Nanobody variants against rice germin-like protein 3-1

The target was germin-like protein 3-1 from Oryza sativa subsp. japonica: DPDLLFDYCVADTAAATAAGAFHLNGLACIDPALARADHFATSALSRATNPAATLYGFNATLTSPAASLPGANAQGLAMARIDLAPGGMAPPHSHPRASEAALVLSGSVLVGFADTSYRLYTQLLRAGEAFVFPRAMVHFLYNMDTAAPAVVLSGLNSQSPGAQLVPFSAFRTEPRLPDEVLKKAFKITGQDVQRIQKHLGGL

The starting nanobody, numbered sequentially rather than by an antibody scheme, was: QLQLVESGGGLVQAGGSMRLSCAASRNVINYRMGWHRQAPGKQRELVAKIRGGSTDYADSVKGRFTISRDNTKNTVYLQMNSLKVEDTAVYYCAALAPNGLTLYWGQGTQVTVSS

In silico complex, binder last:
Amino acid sequence: DPDLLFDYCVADTAAATAAGAFHLNGLACIDPALARADHFATSALSRATNPAATLYGFNATLTSPAASLPGANAQGLAMARIDLAPGGMAPPHSHPRASEAALVLSGSVLVGFADTSYRLYTQLLRAGEAFVFPRAMVHFLYNMDTAAPAVVLSGLNSQSPGAQLVPFSAFRTEPRLPDEVLKKAFKITGQDVQRIQKHLGGL
Amino acid sequence: QLQLVESGGGLVQAGGSMRLSCAASRNVINYRMGWHRQAPGKQRELVAKIRGGSTDYADSVKGRFTISRDNTKNTVYLQMNSLKVEDTAVYYCAALAPNGLTLYWGQGTQVTVSS
């Protein structure tokens, strides 16, 4: 039966932090008799995560059944808070395993996604306005205001959406893509490859 | 959610050594951990990173600095040897969550290298 047979599966966070364990489709559950309201609540999204010192001026917090929201285990959901410094950007990226509904909490944010026909859909959102990034589409969020920060809250329909930033998938893999692949794919020189990789360095 | 607290900074004579520590508020075995520094008037730059058993360093510190971790203490270290005046900066511990998106910073610790 692919559907849940019980009301919830509060994650056993002790097992989730154990070294060597792999859980493909969710975490082990605690005894249901031990479920408490605070297992289904979190304050993880209530505070900014300081985007100013990051490469693109953005930072994000995602809820996690293994840490911040054990009651969300097996519920097919995550929430994110995205902090954008003035002029900051969540660069083009994809969530391979989720769609994302984004709501602007404060500020103004240019959002958009490209579909598989390479058509670009963009919208300027103000506080209270929302936009959907369809599953796995490459998308971005950009705070064009150079004086004020912006905050976005998102819902995603996977507890583990994944993320692949386009610049990092191309230029910051470990090990690096072969230089010849990058040169041919982007029609650039080996010097350009080295320059881009240097500029994109970081964790 | 995750808090990082640096310690071990201070004043040191050029040519000397210093060890910085970064205590994490919870288990960080699956996080990418690193040290950045910011000199006055300059942008914050990556100094060293550690991911699993793999380490990497900025060219300016290779051979002089060593990053390591003690997972039983949830602590990451930066051993700095052969210090130069140009190493003077505020050093920040950073942690990138396994989701690849969430970056946490410590408050920073001042390192001053006198000639």

All structures and binding outcomes described here were computed, and none was measured in an experiment.

The first variant used the starting design as its template and put isoleucine in place of Ala95, a CDR3 residue that grazed target Leu203. The swap was predicted to be damaging. Isoleucine still only grazed Leu203, and scattered contact changes elsewhere offered no clear explanation.

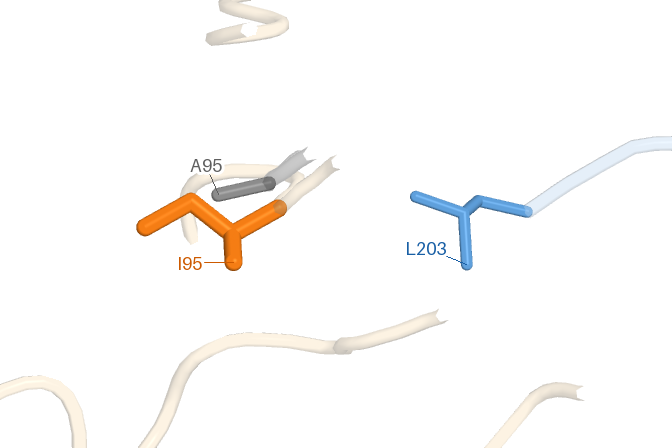
Isoleucine (orange) in place of Ala95 (gray), with target Leu203 (blue). Only one of the repeated predictions is pictured each time, with dashes for its possible hydrogen bonds; a bond that most other predictions lack is treated as absent in the text.

Tryptophan went in place of Asn99, which lay in CDR3 against target Leu62. This was predicted to be severely damaging. No reliable pose emerged, possibly because the loop could not accommodate so large a ring against the target.

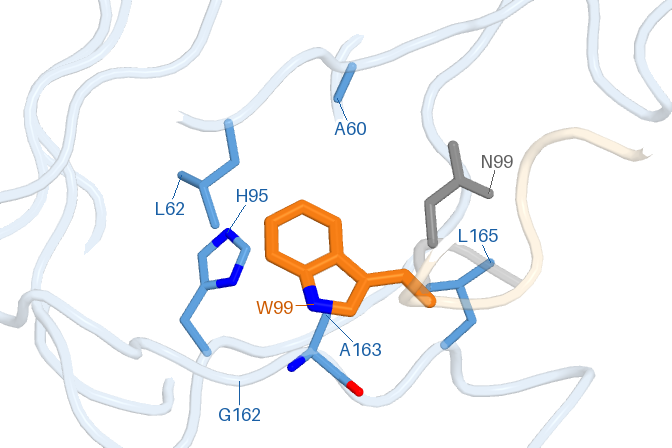
Tryptophan in place of Asn99, old binder overlaid, with target Leu62, Ala163 and Leu165.

The next variant had tyrosine in place of Asn99 and threonine in place of Leu103. In the template, these CDR3 residues respectively touched target Leu62 and made a backbone hydrogen bond to target Asn59. The pair was predicted to be severely damaging and could not be placed with confidence. A ring at 99 may again have been too bulky, but the swaps were not separated.

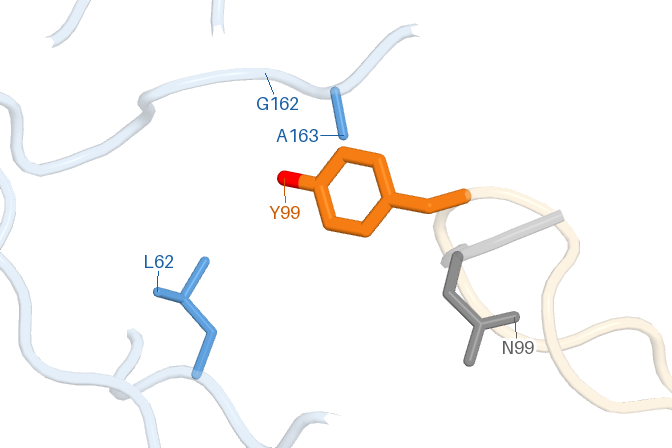
Tyrosine in place of Asn99, old binder overlaid, with target Leu62, Gly162 and Ala163.

Aspartate was tried in place of Asn30, a CDR1 residue without a lasting target contact. It was predicted to be tolerated, with no gain, so the template stayed. Aspartate made no steady contact either, which probably explained the indifference.

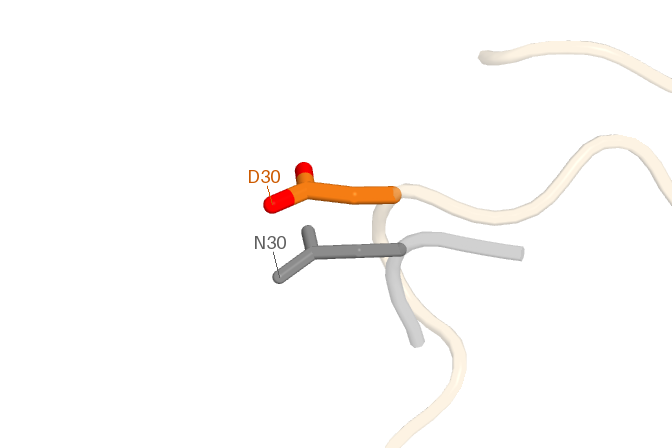
Aspartate in place of Asn30, with no target residue near enough to show.

Another variant combined tyrosine in place of Arg32 in CDR1 with glutamate in place of Ser54 in CDR2. Arg32 had rested on target Leu203 and hydrogen-bonded to its backbone, close to the like charge of target Arg172, while Ser54 had no regular partner. The combination was predicted to be advantageous and became the template.

The pose shifted. Tyr32 lay against target Phe168, Gly201 and Gly202, and Glu54 formed salt bridges with target Arg172 and Arg176. Binder Asp56 gained a bridge to target Lys198 and binder His36 bonded to the backbone of target Ala53, while binder Lys49 lost its bridge to target Glu174. Removing a positive charge and adding a negative one probably suited this basic patch, though neither swap could take sole credit.

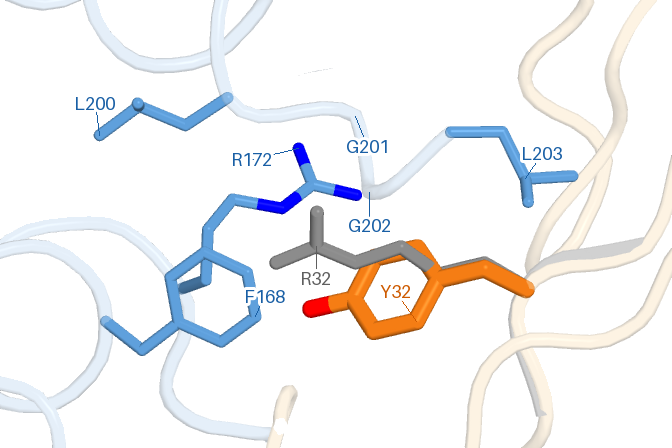
Tyrosine in place of Arg32, old binder overlaid, with target Phe168, Arg172, Gly201 and Gly202.

Aspartate in place of Asn30 was repeated on the new template, where the asparagine still lacked a steady partner. Predicted to be tolerated but no better, it was not kept. The added charge apparently lay too far from the target's basic residues to matter.

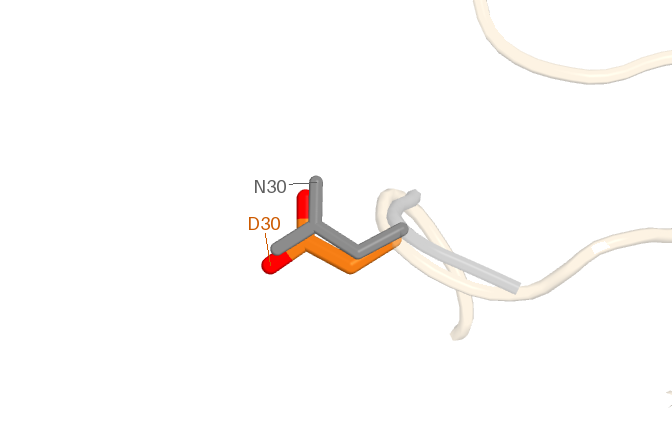
Aspartate in place of Asn30, with no target residue in drawing range.

Arginine then went in place of Tyr32, along with asparagine in place of Asp56 in CDR2. The tyrosine had covered target Phe168, Gly201 and Gly202, and the aspartate had paired with target Lys198. Together the swaps were predicted to be damaging. In a shifted pose, Arg32 bonded to the backbone of target Leu203, Asn56 only brushed target Glu174, and binder Glu54 lost its bridge to target Arg172. Lost ring packing and lost charge pairs could both have contributed.

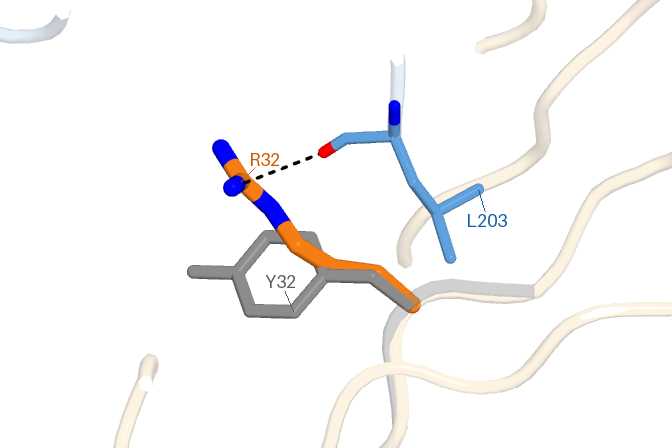
Arginine in place of Tyr32, old binder overlaid, with target Leu203.

Isoleucine was put in place of Val28, a CDR1 residue with no consistent target contact. This swap was predicted to be slightly advantageous and entered the template. Isoleucine had no steady partner either, so the contacts did not explain the gain.

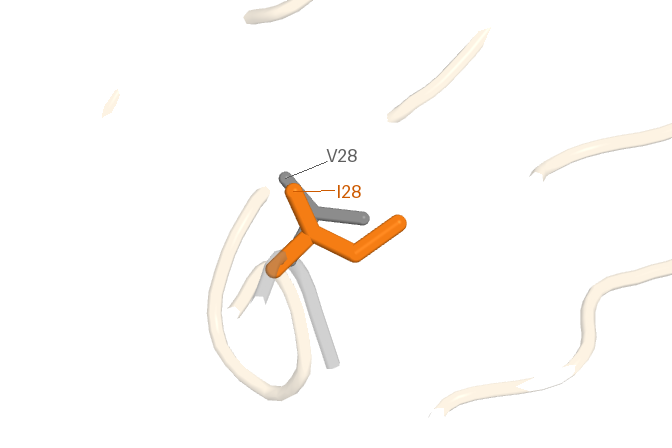
Isoleucine in place of Val28, with no target residue close enough to appear.

Phenylalanine went in place of Leu103, which nestled against target Pro51, Thr54 and Asn59 and made a backbone hydrogen bond to Asn59. The variant was predicted to be damaging. Phenylalanine kept that bond and the Thr54 contact, but traded packing with Pro51 and Asn59 for target Leu203. Binder Tyr32 also left target Phe168, Gly201 and Gly202. The rigid ring probably fitted less well than leucine and disturbed packing elsewhere.

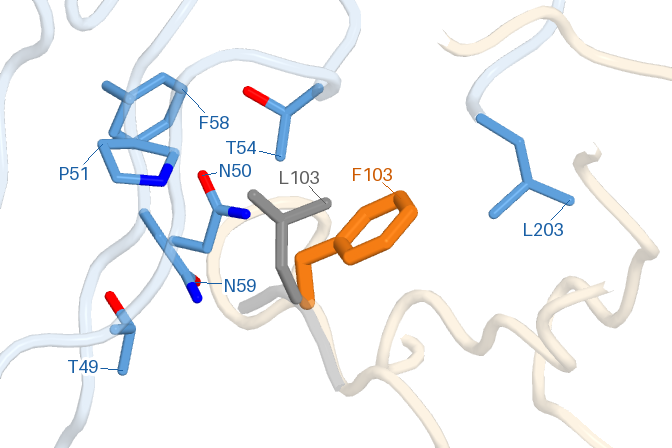
Phenylalanine in place of Leu103, with target Pro51, Thr54, Asn59 and Leu203.

One variant carried arginine in place of Glu54 and aspartate in place of Asn99. Glu54 had bridged target Arg172 and Arg176, whereas Asn99 by now only skimmed target Leu165. The result was predicted to be severely damaging, with no dependable pose. Repulsion between arginines was a plausible cause, although this variant could not distinguish it from an effect at 99.

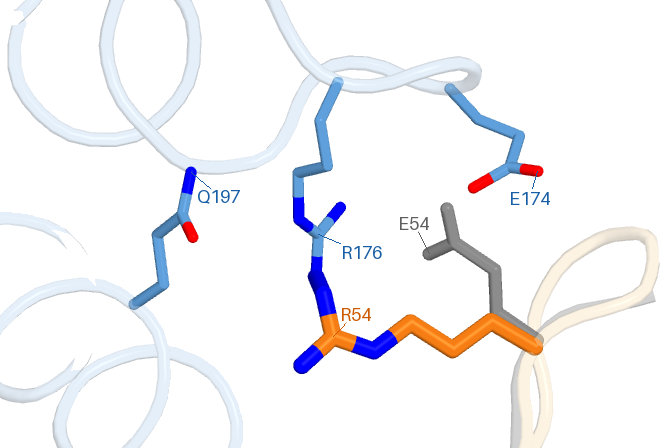
Arginine in place of Glu54, old binder overlaid, with target Glu174, Arg176 and Gln197.

Threonine was tested in place of Tyr32, whose ring lay on target Phe168, Gly201 and Gly202. This single swap was predicted to be damaging. Thr32 hydrogen-bonded to target Arg172 and touched target Leu203, while binder Glu54 lost its bridge to Arg172. Glycines leave the backbone exposed for a flat ring to rest on, and threonine was probably too small to cover that surface.

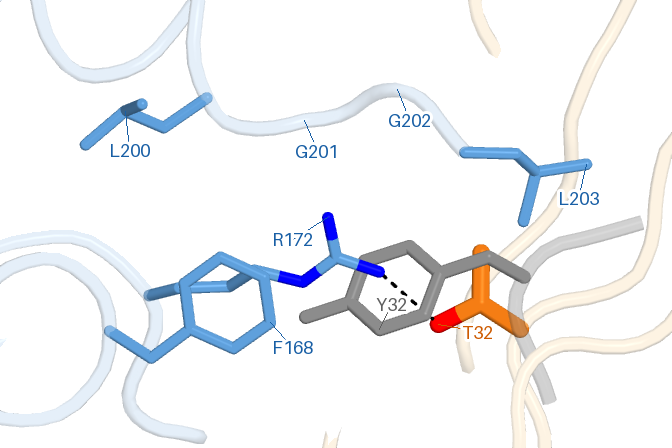
Threonine in place of Tyr32, with target Phe168, Arg172, Gly201, Gly202 and Leu203.

In CDR3, serine went in place of Ala97, which had no persistent contact with the target. Predicted to be slightly advantageous, it was carried into the template. Serine also made no steady contact, leaving the small gain unexplained.

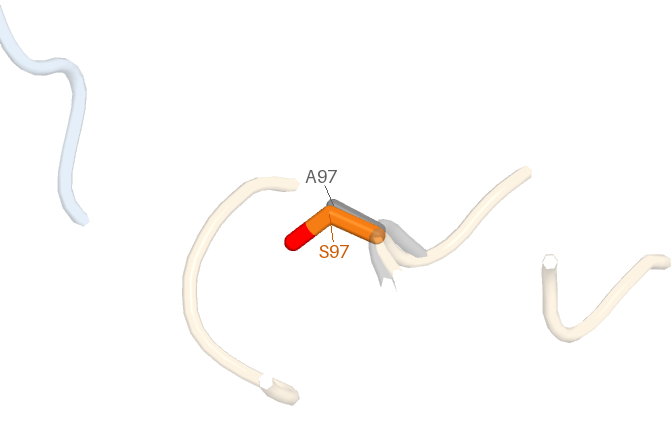
Serine in place of Ala97, with no target residue near enough to draw.

Serine was also tried in place of Leu101, a CDR3 residue that touched target Phe58, Ala163 and Leu165 and shared a backbone-to-backbone hydrogen bond with target Ala60. The swap was predicted to be tolerated, and the template kept leucine. Serine retained the Phe58 contact and the hydrogen bond but lost the other packing, suggesting that the backbone mattered more here than side-chain bulk.

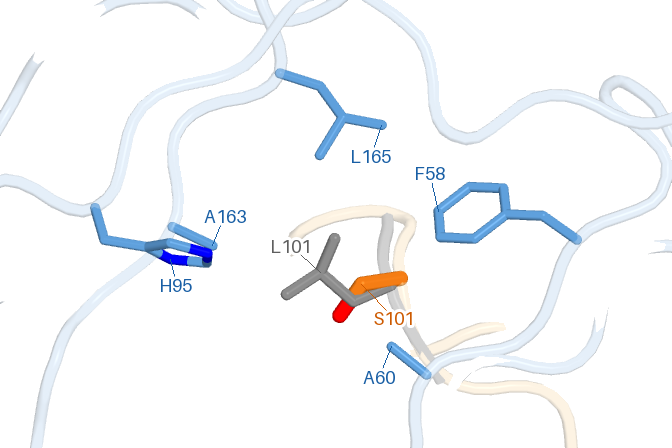
Serine in place of Leu101, with target Phe58, Ala60, Ala163 and Leu165.

Arginine in place of Glu54, the partner of target Arg172 and Arg176, was then tested alone. It was predicted to be severely damaging. Arg54 found a salt bridge with target Glu174 but pressed against the like-charged Arg176, and binder Tyr32 came off target Gly201 and Gly202. The new bridge apparently could not offset turning attraction into repulsion. This swap alone could have accounted for the earlier result with aspartate at 99.

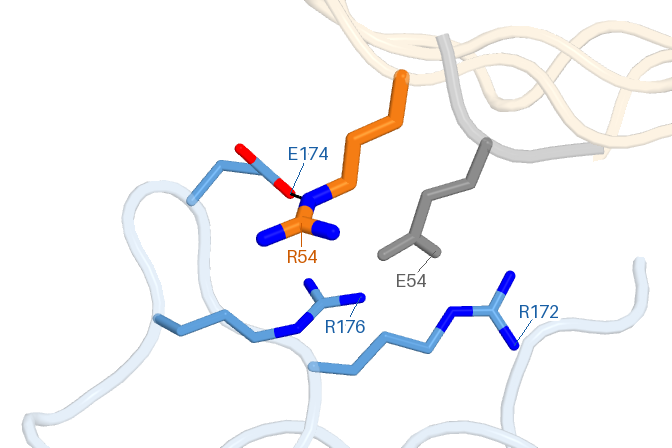
Arginine in place of Glu54, with target Arg172, Glu174 and Arg176.

Tyrosine went in place of Asp56, which formed a salt bridge with target Lys198. The change was predicted to be severely damaging and yielded no trustworthy pose. Loss of the charge pair was a likely cause, consistent with the earlier asparagine-containing variant, and the ring's bulk may have added to it.

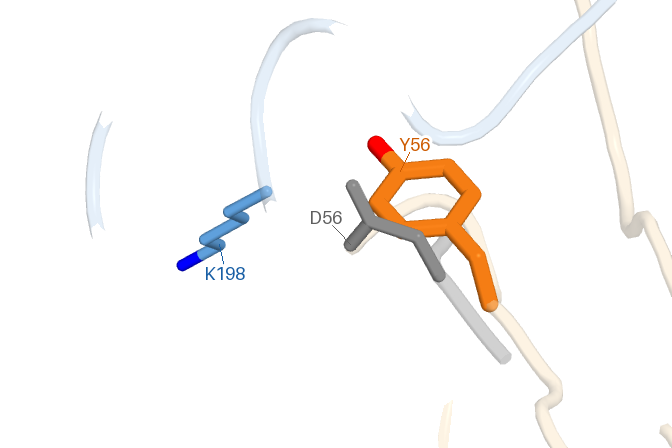
Tyrosine in place of Asp56, with target Lys198.

Two starting residues were restored together, arginine in place of Tyr32 and alanine in place of Ser97. Tyr32 had lain against target Phe168, Gly201 and Gly202, and Ser97 had no stable contact. This variant was predicted to be damaging. Arg32 still touched Phe168 and Gly201 and bonded to the backbones of target Leu200 and Gly202, but it sat near target Arg172. Ala97 had no steady partner. Repulsion may have outweighed the new bonds, though giving up serine's small benefit could also have contributed.

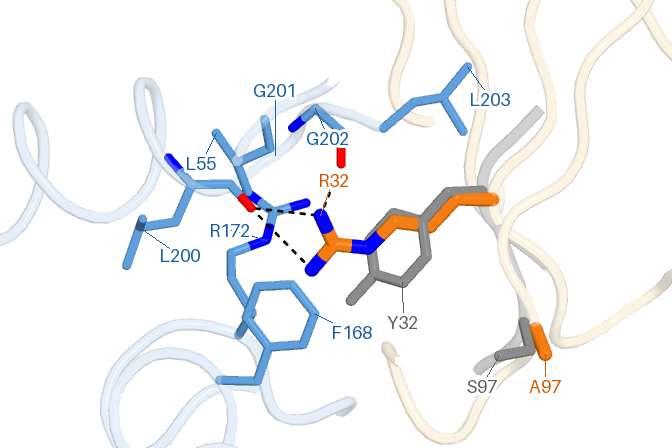
Arginine in place of Tyr32 and alanine in place of Ser97, with target Phe168, Arg172, Leu200, Gly201 and Gly202.

Tryptophan was put in place of Gly100, a CDR3 residue in light contact with target Phe58, Leu165 and Phe168. This was predicted to be severely damaging, and the binder's placement became uncertain. Despite the hydrophobic neighbours, there may have been no room for the ring, or the loop may have needed glycine's backbone freedom.

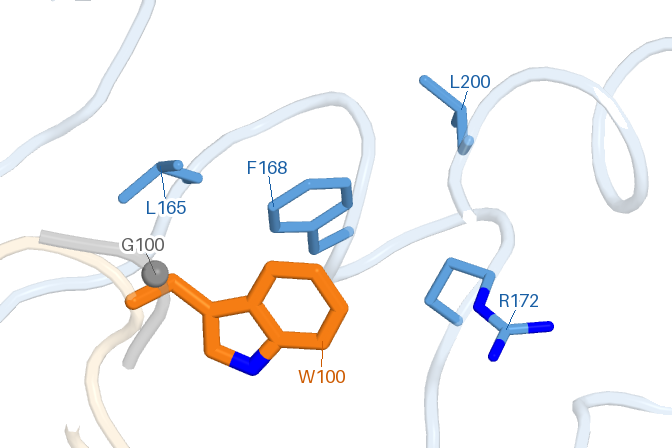
Tryptophan in place of Gly100, with target Leu165, Phe168, Arg172 and Leu200.

The best design had isoleucine in place of Val28, tyrosine in place of Arg32, glutamate in place of Ser54 and serine in place of Ala97. It was predicted to bind far better than the start, with moderate confidence in the modelled interface. Its sequence was: QLQLVESGGGLVQAGGSMRLSCAASRNIINYYMGWHRQAPGKQRELVAKIRGGETDYADSVKGRFTISRDNTKNTVYLQMNSLKVEDTAVYYCAALSPNGLTLYWGQGTQVTVSS

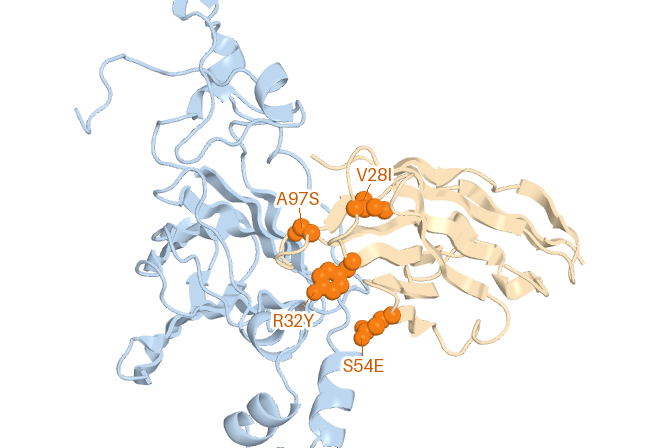
The final complex, with the target pale blue, the binder pale orange and the side chains that differ from the start as orange spheres.

Against this target, the predictions favored acidic side chains in the binder's CDR2, with Glu54 facing target Arg172 and Arg176 and Asp56 facing target Lys198. At binder position 32 they favored tyrosine, an uncharged ring over target Phe168, Gly201 and Gly202. Binder Leu96 shared part of that surface, though it was never varied. Binder residues 101 to 103 held target Asn59 and Ala60 through hydrogen bonds involving the backbone, with leucine preferred to phenylalanine at 103 and serine sufficient at 101. Binder Ile28 and Ser97 added slight predicted gains without steady contacts.

The predictions argued against a positive charge at binder position 54, threonine or probably arginine at 32, isoleucine at 95, and large aromatic side chains at 56, 99, 100 and 103.